# A minibinder for a Corynebacterium tail assembly chaperone

The binder covers a largely helical, hydrophobic surface of a Corynebacterium tail assembly chaperone, bordered by charged residues. Its first and third helices supply most of the contact. Every structure and binding outcome here comes from computation, not experiment.

Target: MSAPSYDTIRAARAARLATDPFDPHKHSLMSHTPDGLPGGFLTLPDLGEAQMLAMREGMDLLCRLHDDDLVEEWIGDILTLAQDPETVGLLMVNVIRGIAPVLAARMGTDTHEHARELYRGFAFDAWMKNFNEKEAA

Starting binder: DELREILREILAAIFSGLASKIKKEYDGVDATVSEDDDEEYIILKLDDGKSTKEIPFNVDKFVKAVKNGDYDEQLKLFQEFMDKIKDFLTQ

Here is the predicted structure of the unmutated complex.
Amino acid sequence: MSAPSYDTIRAARAARLATDPFDPHKHSLMSHTPDGLPGGFLTLPDLGEAQMLAMREGMDLLCRLHDDDLVEEWIGDILTLAQDPETVGLLMVNVIRGIAPVLAARMGTDTHEHARELYRGFAFDAWMKNFNEKEAA
Amino acid sequence: DELREILREILAAIFSGLASKIKKEYDGVDATVSEDDDEEYIILKLDDGKSTKEIPFNVDKFVKAVKNGDYDEQLKLFQEFMDKIKDFLTQ
């Protein structure tokens, strides 16, 4: 079976986000100034939802690292979903933590072209997997 | 250190893509990515024609935070980096 195309991966992402949308403002907290007065409201995503999204986004990034235009698209998509710097930071830390071991395990063992095909499969599978119902390998 | 090299390459790719996105979305803003001589920092330079800001990301501190399992430090480094970018672009 040939590896999924980038268009197929984009469609899988859109379908997953239509089913499991990400809300960066799901929770509200009241902030305070250093002297204890109310400073306004802060919003943040649900941590578990952010971690699941970061796992999928991390697998998606793996197949893009060789091409600046593909990475630009990816980061643009992250910025659109996150909407603020704190959520970007949350997602990015979890993305990086998830993909570094995969890259370390594969460096020096495969041709770059075969590695990219493998990573496109990982990205597609990550977007298709429904983490909410059961875990699958 | 293999982990440092991997994380540095990932961060460089991401920040290069971010610089390209900034140049396309913010007319009149130039964005470039460089590394210092020791490869301790990745530096995003933003120039809107009126001011210039160099925003460093300390790769060595980030790698140390990853190795130590210091999640709060990992978040702090990324969030401060992104805050400085947003502050420049929205001033």

Each design modifies the incumbent, the best binder so far, and replaced residues are always the binder's.

## Design 1

By the model's reckoning, aspartate in place of Glu9, phenylalanine in place of Leu11, serine in place of Ala13 and phenylalanine in place of Tyr71 make a far weaker binder. No reliable pose emerges. Losing Tyr71's hydroxyl may cost its hydrogen bond to target Asn94, but the other replacements could also contribute.

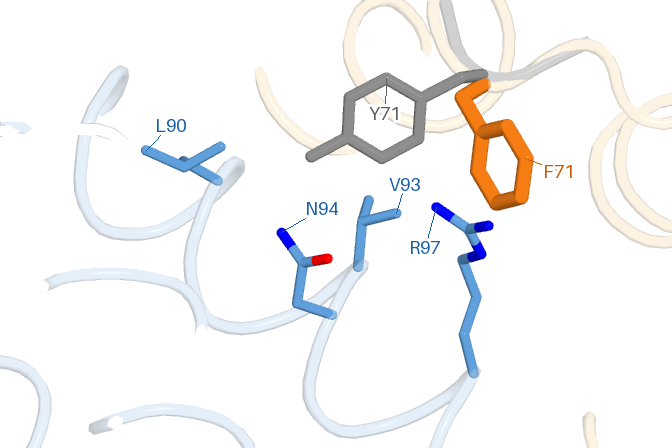
Phenylalanine (orange) in place of Tyr71 (gray), overlaid on the incumbent's pose near target Val93, Asn94 and Arg97 (blue). Each close-up shows one of several predicted models, with close polar atoms joined by dashes; only those that persist from model to model count as bonds in the text.

## Design 2

According to the prediction, tyrosine in place of Lys24 binds far worse than the incumbent. The model cannot place this variant confidently. Lys24 forms a salt bridge with target Glu72, which neutral tyrosine cannot, suggesting that the charge matters.

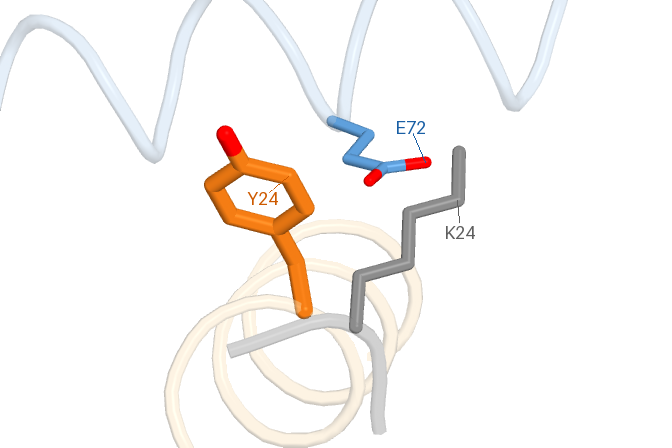
Tyrosine in place of Lys24, overlaid beside target Glu72.

## Design 3

Serine in place of Glu9, glutamate in place of Leu18, tyrosine in place of Lys21 and lysine in place of Met82 produce much looser predicted binding. The pose is uncertain. Leu18 meets target Ile75, and Met82 meets target Pro85 and Val88, so charges at these nonpolar contacts are plausible culprits.

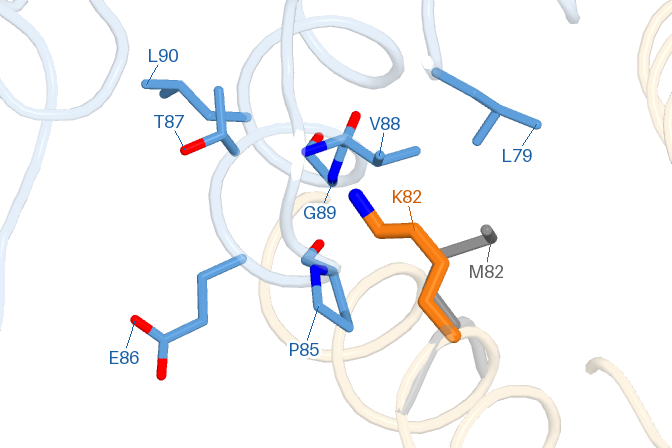
Lysine in place of Met82, overlaid near target Pro85 and Val88.

## Design 4

Leucine in place of Ile10, asparagine in place of Ser20 and prolines in place of Phe62 and Tyr71 are a large predicted loss. No convincing complex forms. The prolines remove rings lying against target Ile96 and Val93, and may also disrupt the second and third helices.

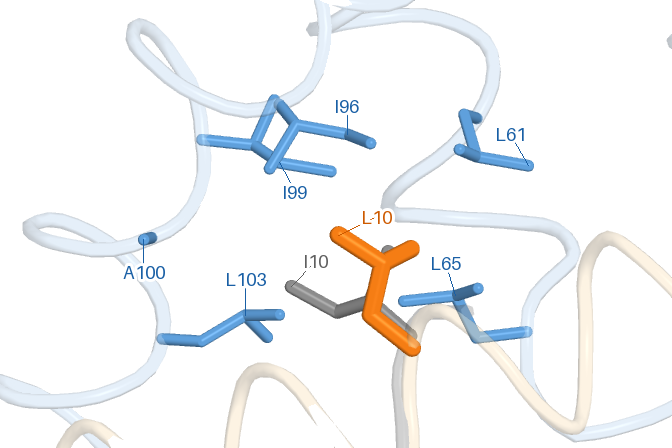
Leucine in place of Ile10, overlaid near target Ile99 and Leu103.

## Design 5

Predicted affinity with glutamine in place of Phe78 and arginine in place of Lys86 stands far below the incumbent's. The placement is unresolved. Phe78 covers target Met92, Val93 and Ile96, so a polar amide there seems more suspect than the conservative change beside target Pro85.

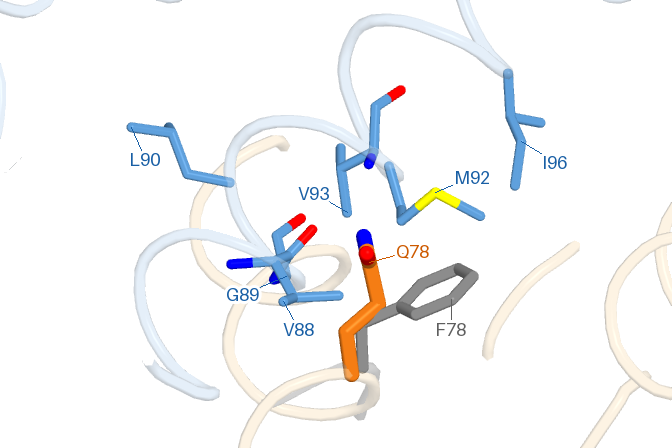
Glutamine in place of Phe78, overlaid near target Met92, Val93 and Ile96.

## Design 6

By the model's reckoning, alanine in place of Leu11 makes a far weaker binder. Leu11 only grazes target Ile96, so its contacts do not explain why the pose becomes unreliable. It may support the binder's own core.

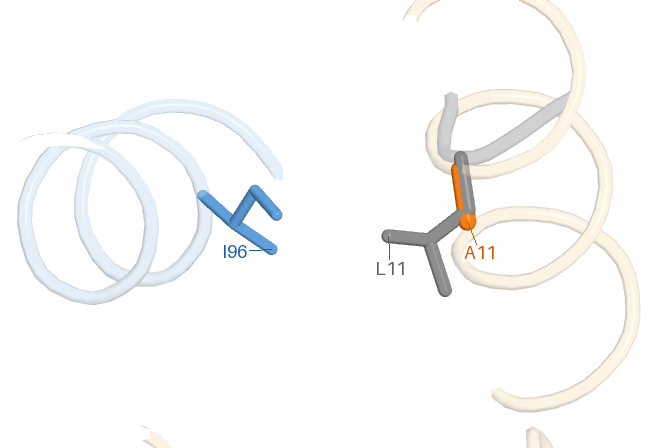
Alanine in place of Leu11, overlaid near target Ile96.

## Design 7

According to the prediction, arginines in place of Lys21 and Lys86, phenylalanine in place of Leu75 and proline in place of Met82 bind far worse. No dependable pose results. Proline may distort the third helix, or the ring at position 75 may crowd target Leu90 and Val93.

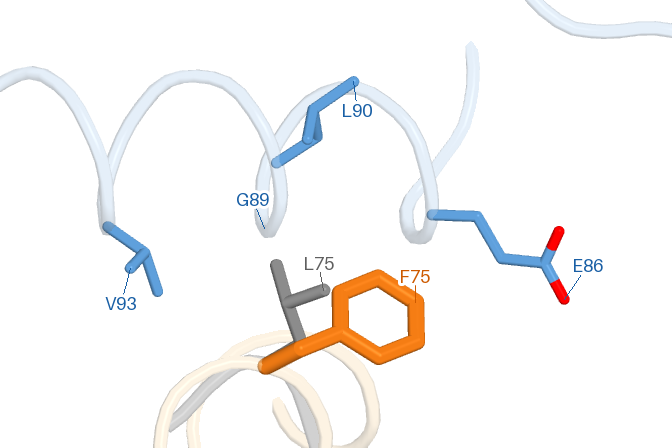
Phenylalanine in place of Leu75, overlaid near target Leu90 and Val93.

## Design 8

Arginine in place of Lys21 and phenylalanine in place of Met82 produce much tighter predicted binding. Arg21 keeps lysine's contacts with target Glu72 and Gly76 and adds a salt bridge to Glu72. Phe82 retains target Pro85 and Val88 while reaching Met92. Either better charge pairing or broader nonpolar coverage could explain the gain, and both replacements enter the incumbent.

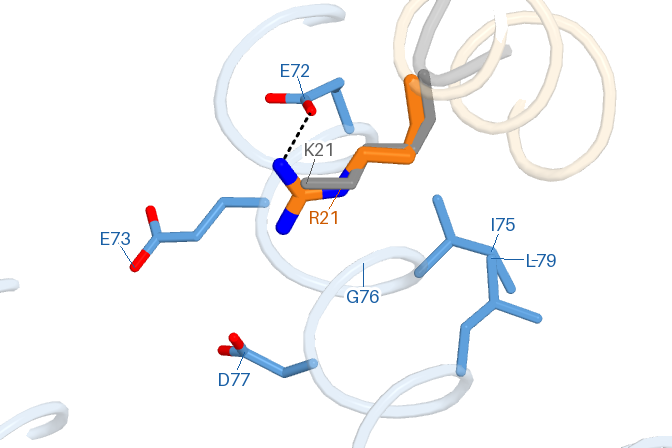
Arginine in place of Lys21, near target Glu72 and Gly76.

## Design 9

Tryptophan in place of Ala13 and asparagine in place of Phe78 are a large predicted loss. The model settles on no clear arrangement. Ala13 just brushes target Leu65 and Val71, where tryptophan may not fit, while asparagine puts a polar group against target Met92 and Val93.

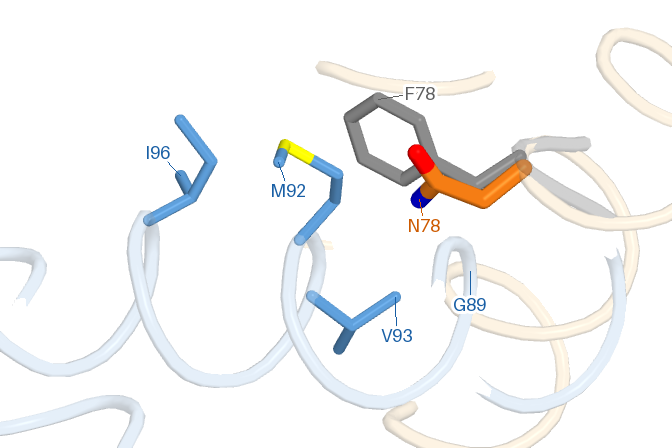
Asparagine in place of Phe78, overlaid near target Met92, Val93 and Ile96.

## Design 10

Predicted affinity with valine in place of Ile14 and phenylalanine in place of Gln79 stands below the incumbent's. Val14 keeps target Leu61 and Trp74 and adds Ile75. Phe79 touches target Glu86 and Gly89 but lacks glutamine's hydrogen bond to the Glu86 backbone. Binder Arg21 also loses its salt bridge, so the new packing may not repay the polar losses.

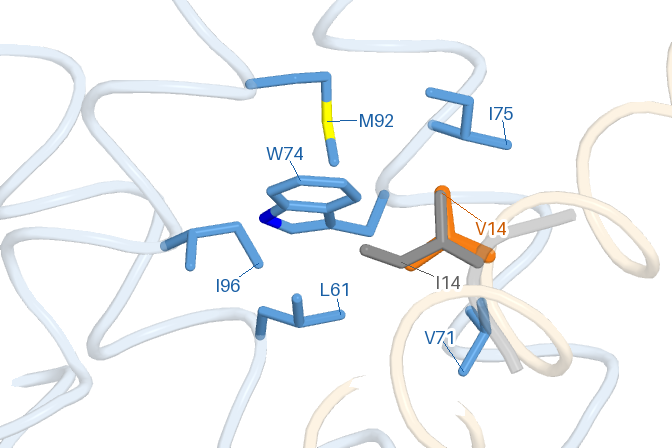
Valine in place of Ile14, near target Leu61, Trp74 and Ile75.

## Design 11

By the model's reckoning, methionine in place of Phe78 makes a stronger binder. It keeps target Gly89, Met92 and Val93 but gives up Ile96, while binder Ile10 gains target Leu65. A flexible nonpolar side chain may let the helices settle more comfortably. This becomes the incumbent.

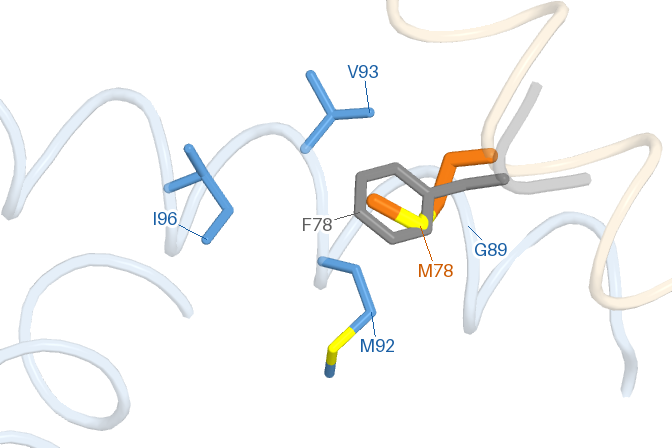
Methionine in place of Phe78, near target Gly89, Met92 and Val93.

## Design 12

According to the prediction, tyrosines in place of Glu2 and Phe82, valine in place of Ile14 and tryptophan in place of Leu18 bind far worse. The pose is doubtful. Tryptophan may crowd target Ile75, or a hydroxyl may sit poorly by target Pro85 and Val88; the effects cannot be separated.

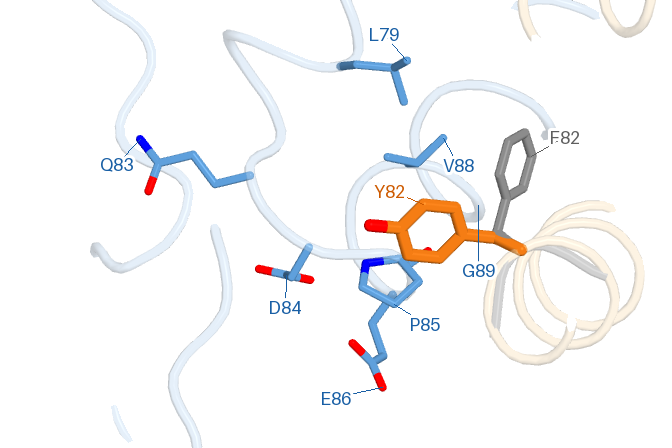
Tyrosine in place of Phe82, overlaid near target Pro85 and Val88.

## Design 13

Leucine in place of Ile10, phenylalanine in place of Val66, isoleucine in place of Leu75 and serine in place of Gln79 produce tighter predicted binding. Leu10 adds target Ile96 to Leu65, Ile99 and Leu103. Phe66 lies against target Arg97, where valine made no steady contact, and binder Ile75 preserves the packing on target Leu90 and Val93. Ser79 gives up the backbone hydrogen bond, while binder Ser16 gains one to target Asp68. No replacement can be credited alone, and all four carry forward.

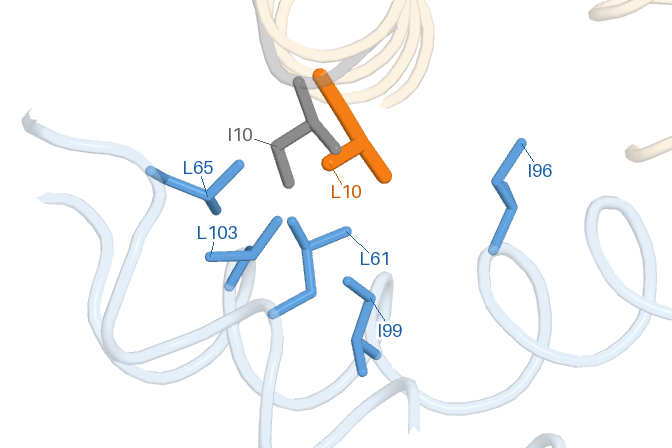
Leucine in place of Ile10, near target Leu65, Ile96, Ile99 and Leu103.

## Design 14

Methionine in place of Gln74 and glutamate in place of Met78 are a large predicted loss. No trustworthy pose is found. Gln74 touches target Val93, but the likelier problem is a carboxylate against target Gly89 and Met92, which offer no countercharge.

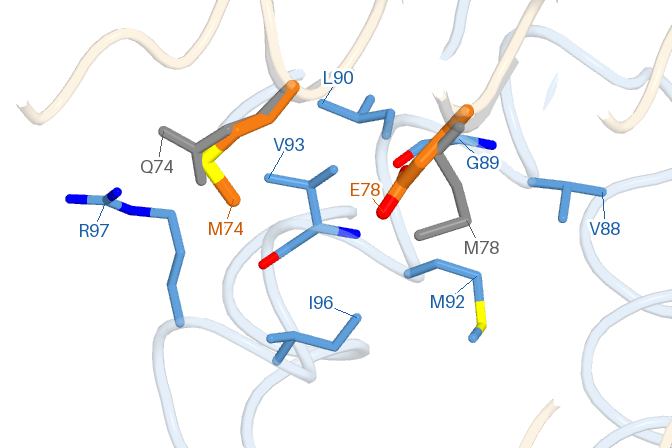
Methionine in place of Gln74 and glutamate in place of Met78, overlaid near target Gly89, Met92 and Val93.

## Design 15

Predicted affinity with lysine in place of Met78 stands far below the incumbent's. This lone replacement leaves the complex ill-defined, probably because burying a charge against target Gly89 and Met92 is costly. The glutamine, asparagine and glutamate designs fit the same preference for a nonpolar residue.

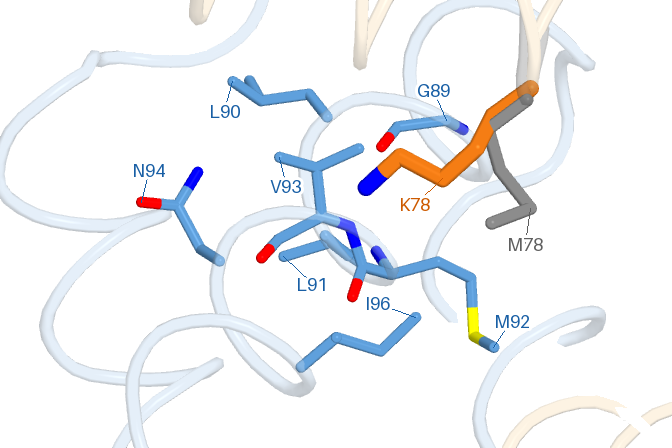
Lysine in place of Met78, overlaid near target Gly89 and Met92.

## Design 16

By the model's reckoning, isoleucine in place of Leu10 makes about as good a binder as the incumbent. It keeps target Ile99 and Leu103 and trades Leu65 and Ile96 for Ala100, while binder Ile14 picks up Ile96. Leu10 stays, though Design 13's gain probably owes little to it.

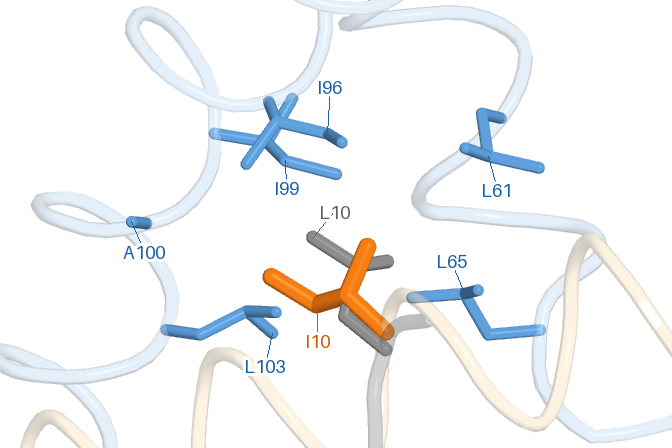
Isoleucine in place of Leu10, near target Ile99, Ala100 and Leu103.

## Design 17

According to the prediction, methionine in place of Leu10 and isoleucine in place of Lys24 bind far worse. The binder's position is uncertain. Methionine remains nonpolar, whereas isoleucine removes a salt bridge to target Glu72, echoing Design 2 and making it the likelier cause.

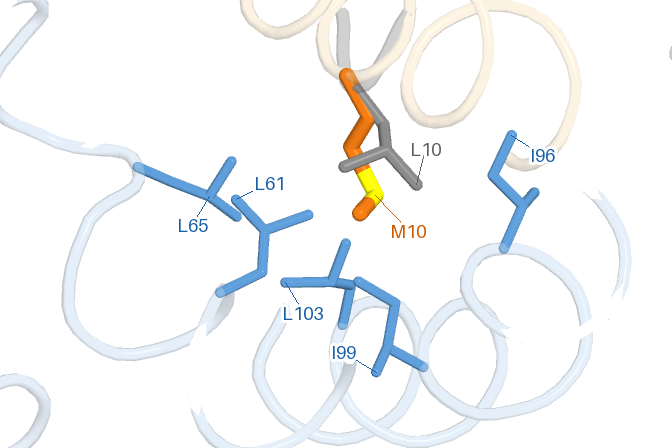
Methionine in place of Leu10, overlaid near target Leu65, Ile96, Ile99 and Leu103.

## Design 18

Asparagine in place of Leu18 and arginine in place of Ser20 produce much looser predicted binding. No credible docking emerges. Asparagine is a poor partner for target Ile75, and arginine, despite nearby acids, may be too large where Ser20 hydrogen-bonds to target Asp68.

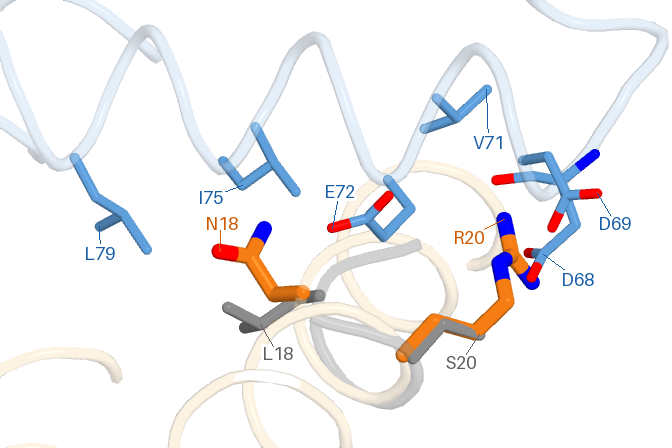
Asparagine in place of Leu18 and arginine in place of Ser20, overlaid near target Asp68, Glu72 and Ile75.

## What the target wants

Design 13 is the best overall, with a confidently modelled interface and predicted binding far better than the start's. It also carries the replacements from Designs 8 and 11.

Final binder: DELREILRELLAAIFSGLASRIKKEYDGVDATVSEDDDEEYIILKLDDGKSTKEIPFNVDKFVKAFKNGDYDEQIKLMSEFFDKIKDFLTQ

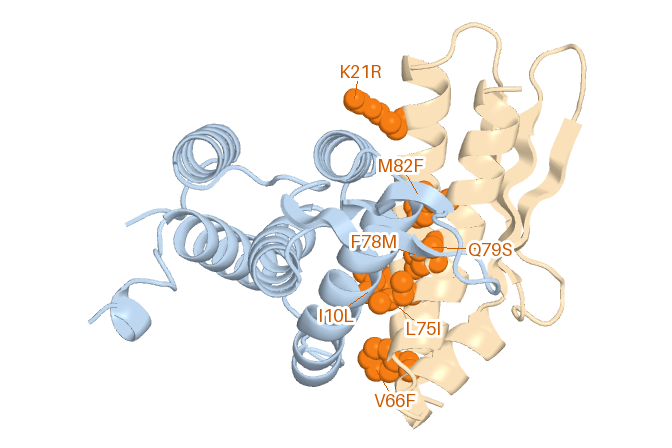
The final complex, with the target pale blue, the binder pale orange and side chains that differ from the start as orange spheres.

The predictions favor nonpolar side chains across the target's hydrophobic face. On the binder's first helix, Ile6, leucine or isoleucine at position 10, Ile14 and Leu18 cover a patch that includes target Leu61, Ile75, Ile99 and Leu103. On the third, Ile75, Met78 and Phe82 cover the target from Pro85 to Val93, with methionine preferred to phenylalanine at 78. Binder Phe62, Phe66 and Tyr71 lay rings along the stretch from target Val93 to Arg97.

At the acidic edge, the favored arrangement has binder Arg21 and Lys24 pairing with target Glu72, and small serines at 16 and 20 hydrogen-bonding to target Asp68.

The clearest things to avoid, each predicted from a lone replacement, are lysine at binder position 78, tyrosine at 24 and alanine at 11. Helical prolines and other polar residues at 18, 78 or 82 also look unfavorable, though they appear only alongside other changes.